# Mutating a minibinder against an Aeromicrobium acetyltransferase

The target was the ribosomal protein bS18-alanine N-acetyltransferase from Aeromicrobium, possibly a single domain of it, and the binder was a 94-residue minibinder.

Target sequence: MIRAATLTDLAVLTEIEAACFGDDAWTSSLVEAELSVATRSVLLSCDDAAVVGYGSIMVVDNVADLQRIAVLPEARRRCLGRDLLESLLSTAIERGAARILLDVAASNEAAMGLYAGFGFTTIARRRGYYANGSSALVMEKSLEKKS

Starting design: QKFPSLYFASPEEFKKELKKRPDKNLLEKAEKYLKELEFEKEENRKIAEEQLKRAKELLKKYPDDPAEALYQFFRTAERGIAHFIVNRLLFGNR

Here is the predicted structure of the unmutated complex.
């Protein structure tokens, strides 16, 4: 099940951040900001009663920016990441976005596979951006059906 | 909620948010970010460079009010990497 996040979800989202991102996790203050800012839309993925993932988009004018998508490893096998991204893209379209962009580490094979499956393509990169030497890829998807 | 998804509610609200994150070197940082990108299609680099040039011209038009210049940049924004970069530098958490 996909639902909108509220401030009552702050603790569980902070835990998902730690589990998914380790030293790169957002602090609870940063997660709270995502939940409070009008340009953001934050959705949760739930497996029964358990929150197992979340994602955040920022829409400014007609450009969306996929700020975060995180799914606990156990939930990835059940296509919950695909359902979450599909809902985030639908939300971006509803909010008037004509395209959505993101950056992602090239070494993040799970995320790369997910984005490629939704038609994101790499449009630029920064080589050696991350500490592990991986490139930061900028990917884009058009949200207009009549290109 | 301060900012509707399609536009900022007012120049004053946008300027208030910018004051929380002052960065007089924002466009220089964006230009450096852009220089470090390797584009799959180089025409997209030119488009991004033109977008940043527009932002610089707006800052010259509003020399004592850079928040207004950036507000106008976002209001006249088209799809593009320059807006993505500037959004990430201003409002991103990375």
């Amino acid at each position: 099940m996909i639902r909108a996040a509220t401030l009552t979800d702050l603790a569980v989202l902070t835990e998902i951040e730690a589990a998914c991102f380790g030293d790169d996790a957002w602090t609870s203050s940063l997660v709270e900001a995502e939940l409070s800012v009008a340009t953001r839309s934050v959705l949760l993925s739930c497996d029964d009663a358990a929150v197992v993932g979340y994602g955040s988009i920022m829409v400014v004018d007609n450009v969306a920016d996929l700020q975060r998508i995180a799914v606990l490893p156990e939930a990835r096998r059940r296509c919950l990441g695909r359902d979450l991204l599909e809902s985030l893209l639908s939300t971006a379209i509803e909010r008037g976005a004509a395209r959505i962009l993101l950056d992602v580490a090239a070494s993040n094979e799970a995320a790369m596979g997910l984005y490629a499956g939704f038609g994101f393509t790499t449009i630029a990169r920064r080589r050696g951006y991350y500490a592990n030497g991986s490139s930061a890829l900028v990917m884009e998807k058009s949200l207009e059906k009549k290109s | 909620q301060k900012f509707p998804s399609l536009y900022f509610a007012s120049p004053e609200e946008f300027k208030k948010e910018l004051k929380k994150r002052p960065d007089k070197n924002l466009l220089e940082k964006a230009e450096k970010y852009l220089k470090e990108l390797e584009f799959e299609k180089e025409e997209n680099r030119k488009i991004a460079e033109e977008q940043l040039k527009r932002a610089k011209e707006l800052l010259k038009k509003y020399p004592d009010d850079p928040a207004e210049a950036l507000y106008q940049f976002f209001r006249t924004a088209e799809r593009g990497i320059a807006h993505f970069i500037v959004n990430r530098l201003l409002f991103g958490n990375r």

The binder began with two main areas of contact. Its short strand and adjoining loop, L37 to E40, ran along target residues T122 to R127, with backbone hydrogen bonds and salt bridges from binder glutamates to target arginines. Its fifth helix lay across target M58, D65, L101, D103 and V138, and its tail reached target W26 and L30.

All structures and outcomes here were computed, not measured. Each mutant was built on the running best and compared with it.

## F8P/F84W/N93H

Binder F8, in a loop, touched target V60. F84, on the fifth helix, rested against target D65, L101, L102, D103 and V138, while N93, in the tail, met target W26 and L30 and hydrogen-bonded to E34.

With F8P/F84W/N93H, the binder was predicted to hold the target more firmly, and this mutant became the running best. W84 kept the phenylalanine's neighbours and added a hydrogen bond to D65. H93 preserved the asparagine's contacts, and P8 only grazed target T39. An indole, with its broad face and NH donor, plausibly suits this partly hydrophobic, partly acidic patch, although the three mutations share the credit.

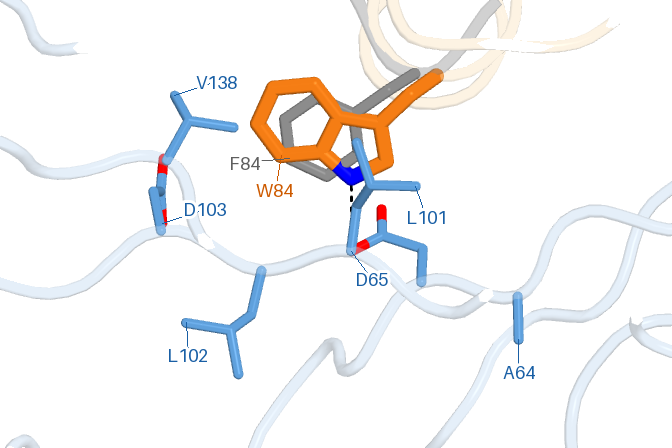
F84W beside target D65, L101, D103 and V138, with the old side chain gray, the new one orange and target residues blue. Each close-up shows one of several predicted models, with close polar atoms joined by dashes; the discussion ignores those that don't recur across predictions.

## Y7F/Y33S

Binder Y7, in the N-terminal loop, lightly touched target V60 and D61. Y33, on the second helix, leaned against target R126.

With Y7F/Y33S in place, the target was predicted to be engaged far worse than by the running best. The binder moved, bringing F7 against target M58, and S33 scarcely reached R126. Binder L37 lost target A124, and W84 lost its hydrogen bond to D65. Removing a ring from beside the arginine may have loosened that edge, but either mutation could have caused the movement.

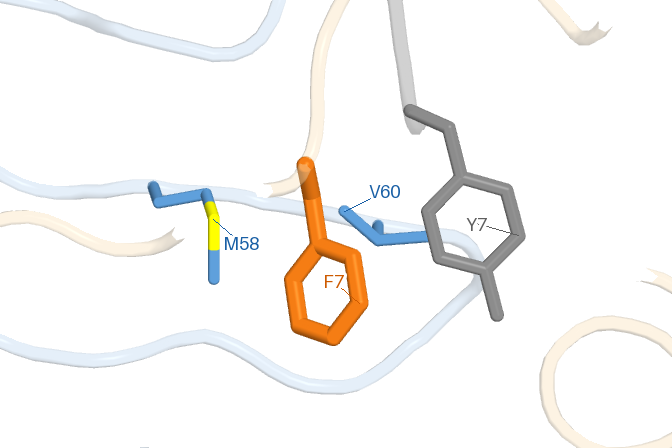
Y7F near target M58 and V60, with the old binder laid onto the new pose.

## R79L/W84V/R88N

Binder R79, in the loop before the fifth helix, formed a salt bridge with target D61 and touched N62 and V63. W84 covered the patch around target L101, and R88, a helical turn later, made salt bridges to target D65 and D103.

Swapping in R79L/W84V/R88N left a weaker predicted binder, sitting in an altered position. L79 made a backbone hydrogen bond to target R99, V84 reached only L101 and V138, and N88 hydrogen-bonded to D103. Lost charge pairing and lost bulk probably both contributed.

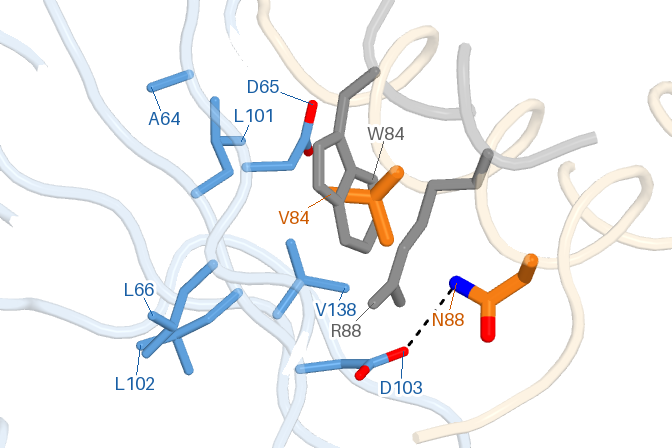
W84V and R88N near target D65, L101, D103 and V138.

## N87I

Binder N87, on the fifth helix, lay against target V60.

With N87I, the modelled binder held the target more firmly, and the mutation was carried forward. I87 contacted both V60 and V63. Binder E78 and G80 gained backbone hydrogen bonds to target R99, although R79 lost its salt bridge to D61. Valine side chains offer an amide no hydrogen-bonding partner, so a branched hydrocarbon was probably the better match.

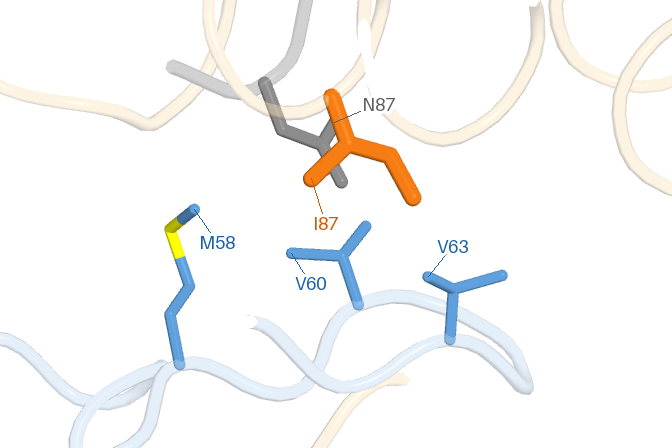
N87I beside target M58, V60 and V63.

## W84Q

Binder W84 now touched target V63, D65, L101, L102 and V138, and hydrogen-bonded to D65.

With W84Q in place, predicted engagement was far worse than for the running best. Q84 still hydrogen-bonded to D65 but otherwise met only L101, and the preceding loop lost its bonds to target R99. The hydrogen bond alone apparently could not replace the ring's broad nonpolar surface.

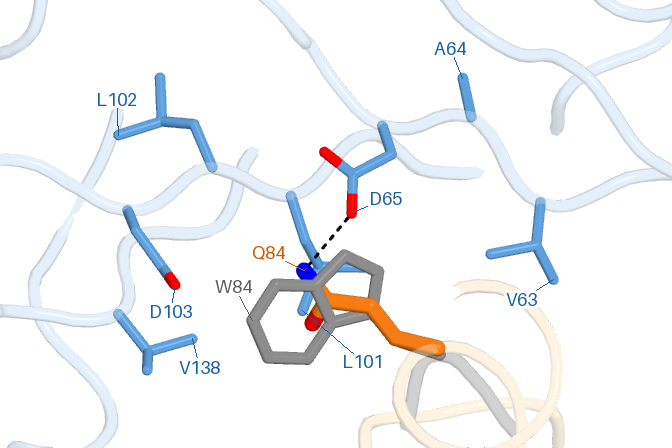
W84Q among target V63, D65, L101, L102 and V138.

## I81V

Binder I81, just before the fifth helix, brushed target L101 and I123.

Swapping in I81V gave about the same predicted binding, and the running best was kept. V81 retained only a faint contact with I123. The missing methyl group had probably buried little surface.

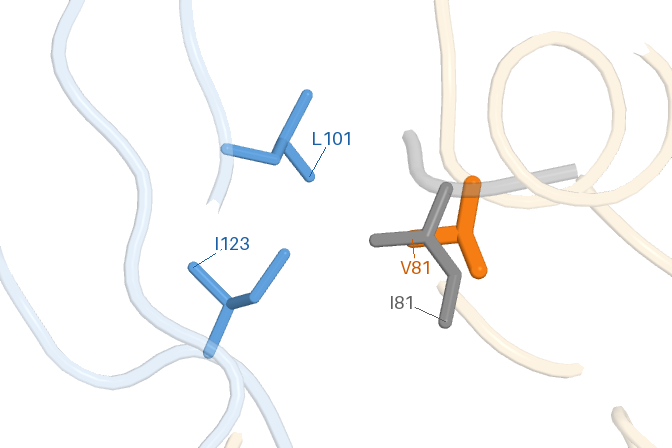
I81V near target L101 and I123.

## F74L

Binder F74, on the fourth helix, made marginal contact with target D61.

With F74L, the binder was expected to hold the target about as firmly, and the mutation was not adopted. L74 grazed the same aspartate, suggesting that this peripheral contact had no need of an aromatic ring.

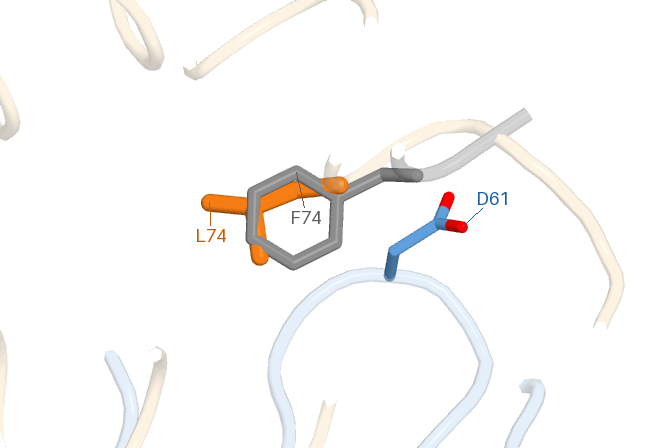
F74L near target D61.

## W84I

Binder W84 spanned the target from V63 to V138, with its indole hydrogen-bonded to D65.

With W84I in place, the modelled target was engaged worse than by the running best. I84 touched only V63 and L101 and had no side-chain donor for D65. Together with the glutamine result, this suggested that neither a smaller hydrophobe nor a smaller polar group could do the work of tryptophan.

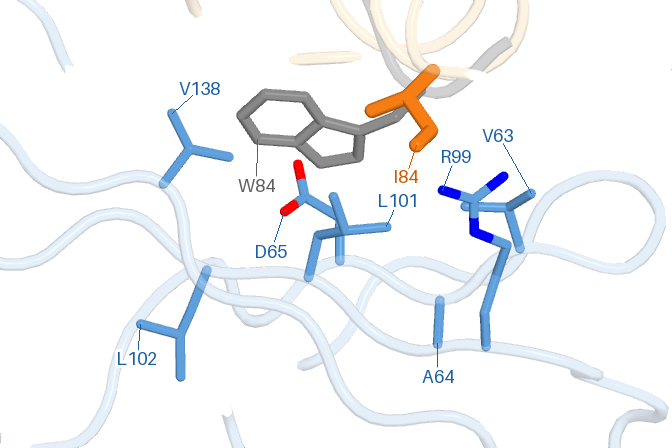
W84I among target V63, D65, L101, L102 and V138.

## E36R/F39H/E40A

Binder E36, on the second helix, formed a salt bridge with target R126, and F39, in the strand, rested on target A124. E40 lay against target T122 and I123, bonded to the I123 backbone and paired with R125.

Swapping in E36R/F39H/E40A left a far weaker predicted binder, which could not be placed on the target with confidence. No new contacts could therefore be read. A positive charge facing R126, a more polar ring and a truncated side chain at position 40 were all possible causes.

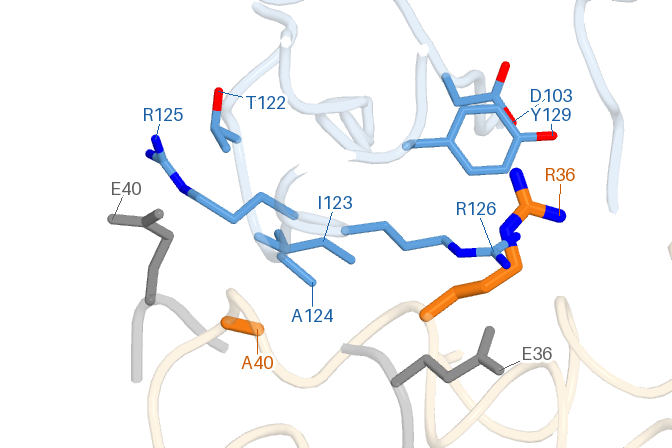
E40A and E36R near target T122, I123, R125 and R126, with the mutant laid onto the earlier design's pose.

## F39I/I87W/R94N

Binder F39 sat against target A124, and I87 against target V60 and V63. The terminal R94 had no persistent partner.

With F39I/I87W/R94N, the computed hold on the target was far weaker. I39 only skimmed I123 and A124, and N94 remained free. W87 spread over target M58, V60, V63, A64 and D65, while binder W84 lost its packing against V63 and D65. The second tryptophan may have crowded the first, though poorer packing at position 39 could also have mattered.

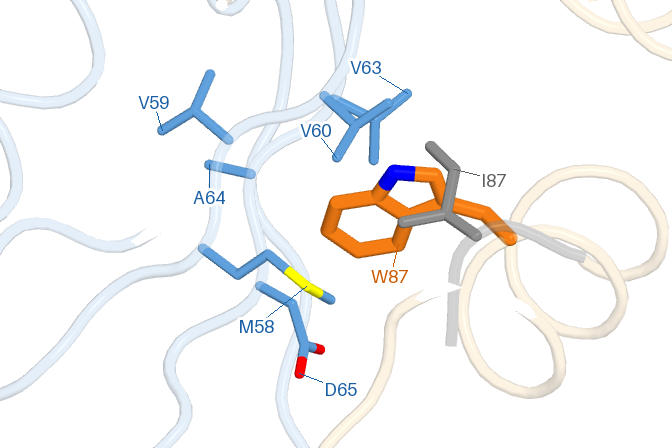
I87W over target M58, V60, V63, A64 and D65.

## I81L/R88E

Binder I81 lay at the fringe of target L101 and I123, while R88 paired with target D65 and D103.

With I81L/R88E in place, the target was predicted to be engaged far worse. L81 remained a glancing contact. E88 hydrogen-bonded to target Q67, but both salt bridges were gone and its negative charge sat close to D65. Since position 81 had tolerated valine, the charge reversal was the likelier cause, although it was not tested alone.

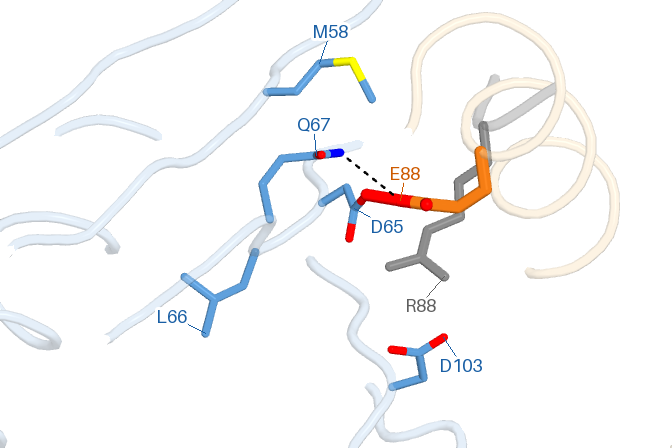
R88E near target D65, Q67 and D103.

## L6G/H83K

Binder L6, in the N-terminal loop, touched target R95. H83, on the fifth helix, met target D61 and V63.

Swapping in L6G/H83K produced a stronger predicted binder, which became the running best. K83 kept V63 and added a salt bridge to D61 and a hydrogen bond to N62. Binder G6 and Y7 formed backbone hydrogen bonds with target R95 and D61, respectively. Lysine's reach and charge probably suited the acidic target loop, and glycine may have let the binder's backbone settle closer, but their effects were not separated.

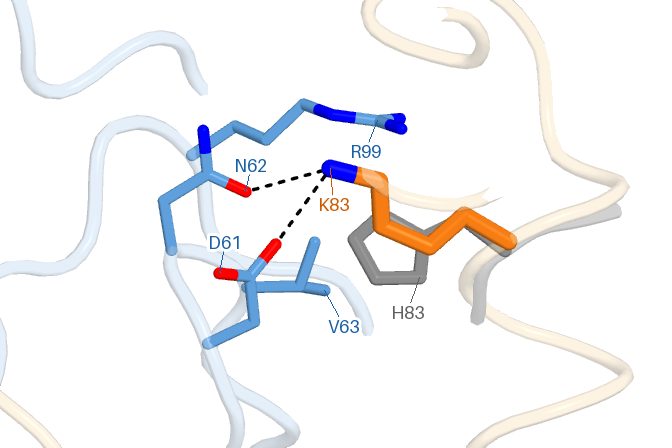
H83K beside target D61, N62 and V63.

## F91V

Binder F91, late in the fifth helix, rested on target V60 and made a backbone hydrogen bond to target R40.

With F91V, the binder was predicted to hold the target far less firmly. V91 touched target M58 instead, the R40 bond disappeared, and the binder slid, breaking the backbone bonds made by G6 and Y7. The ring may have helped seat this side of the interface, a role for which valine was too short.

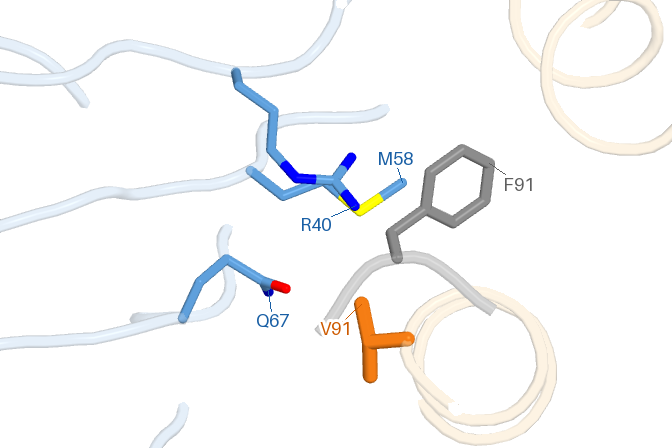
F91V near target R40, M58 and Q67, with the old binder laid onto the new pose.

## E36Q/E40I/R94G

Binder E36 and E40 formed salt bridges with target R126 and R125, respectively. Binder R94 now touched target W26.

With E36Q/E40I/R94G in place, predicted engagement was about equal to that of the running best, which was retained. Both salt bridges vanished and G94 had no lasting contact. However, I40 kept the packing against T122 and I123 and the backbone bond, and binder Y33 gained a hydrogen bond to R126. Strand pairing and packing seemed to matter more here than these two charges.

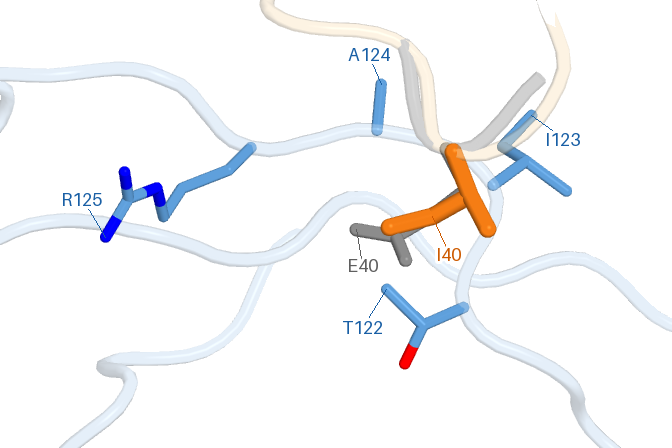
E40I along target T122, I123, A124 and R125.

## E38A/F91L

Binder E38, in the strand, bonded to the backbone of target R125, while its side chain lay along R127 in a salt bridge. F91 contacted target V60 and R40.

Swapping in E38A/F91L weakened predicted binding. A38 kept the backbone bond but lost R127. L91 preserved the R40 bond yet, like valine, met M58 rather than V60. Either loss could explain the decline.

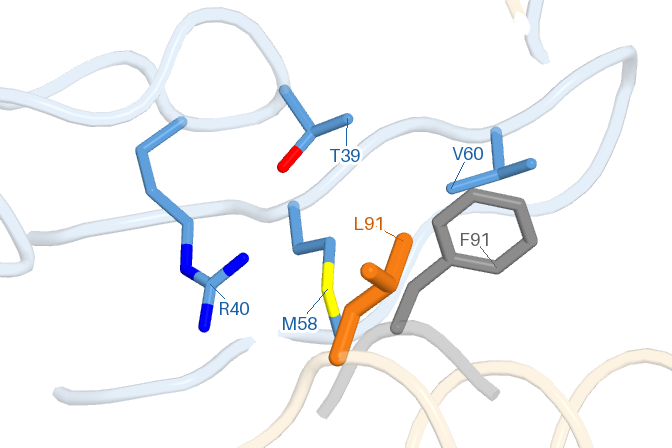
F91L near target T39, R40, M58 and V60.

## What the target wants from a binder

The best design carried L6G, F8P, H83K, F84W, N87I and N93H. It was predicted to bind far better than the starting design, with a confidently modelled interface.

Final design: QKFPSGYPASPEEFKKELKKRPDKNLLEKAEKYLKELEFEKEENRKIAEEQLKRAKELLKKYPDDPAEALYQFFRTAERGIAKWIVIRLLFGHR

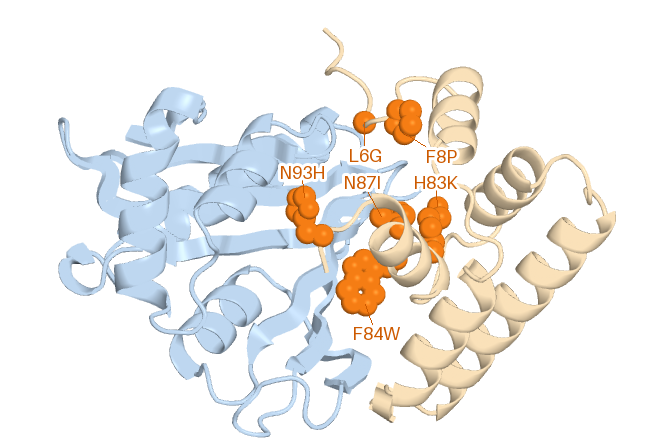
The final complex, with the target pale blue, the binder pale orange and side chains that differ from the start as orange spheres.

The predictions favored a fifth helix that combines hydrophobic packing with positive charge. Single mutations gave the clearest support: tryptophan at binder position 84 to cover target L101 and V138 and bond to D65, isoleucine at 87 against V60 and V63, and phenylalanine at 91 against V60. Combined mutations pointed to arginine at 88 for target D65 and D103, and lysine at 83, alongside glycine at 6, for the region around target D61.

The favored designs also kept the strand pairing with target I123 and R125, with binder Y33, E38 and F39 in place, though none of these was tested alone. Positions 74 and 81 tolerated smaller hydrophobes, and 36, 40 and 94 could lose their charges together. The predictions argued against shrinking 84 or 91 and, less directly, against a bulky ring at 87, an acid at 88 or a positive charge at 36.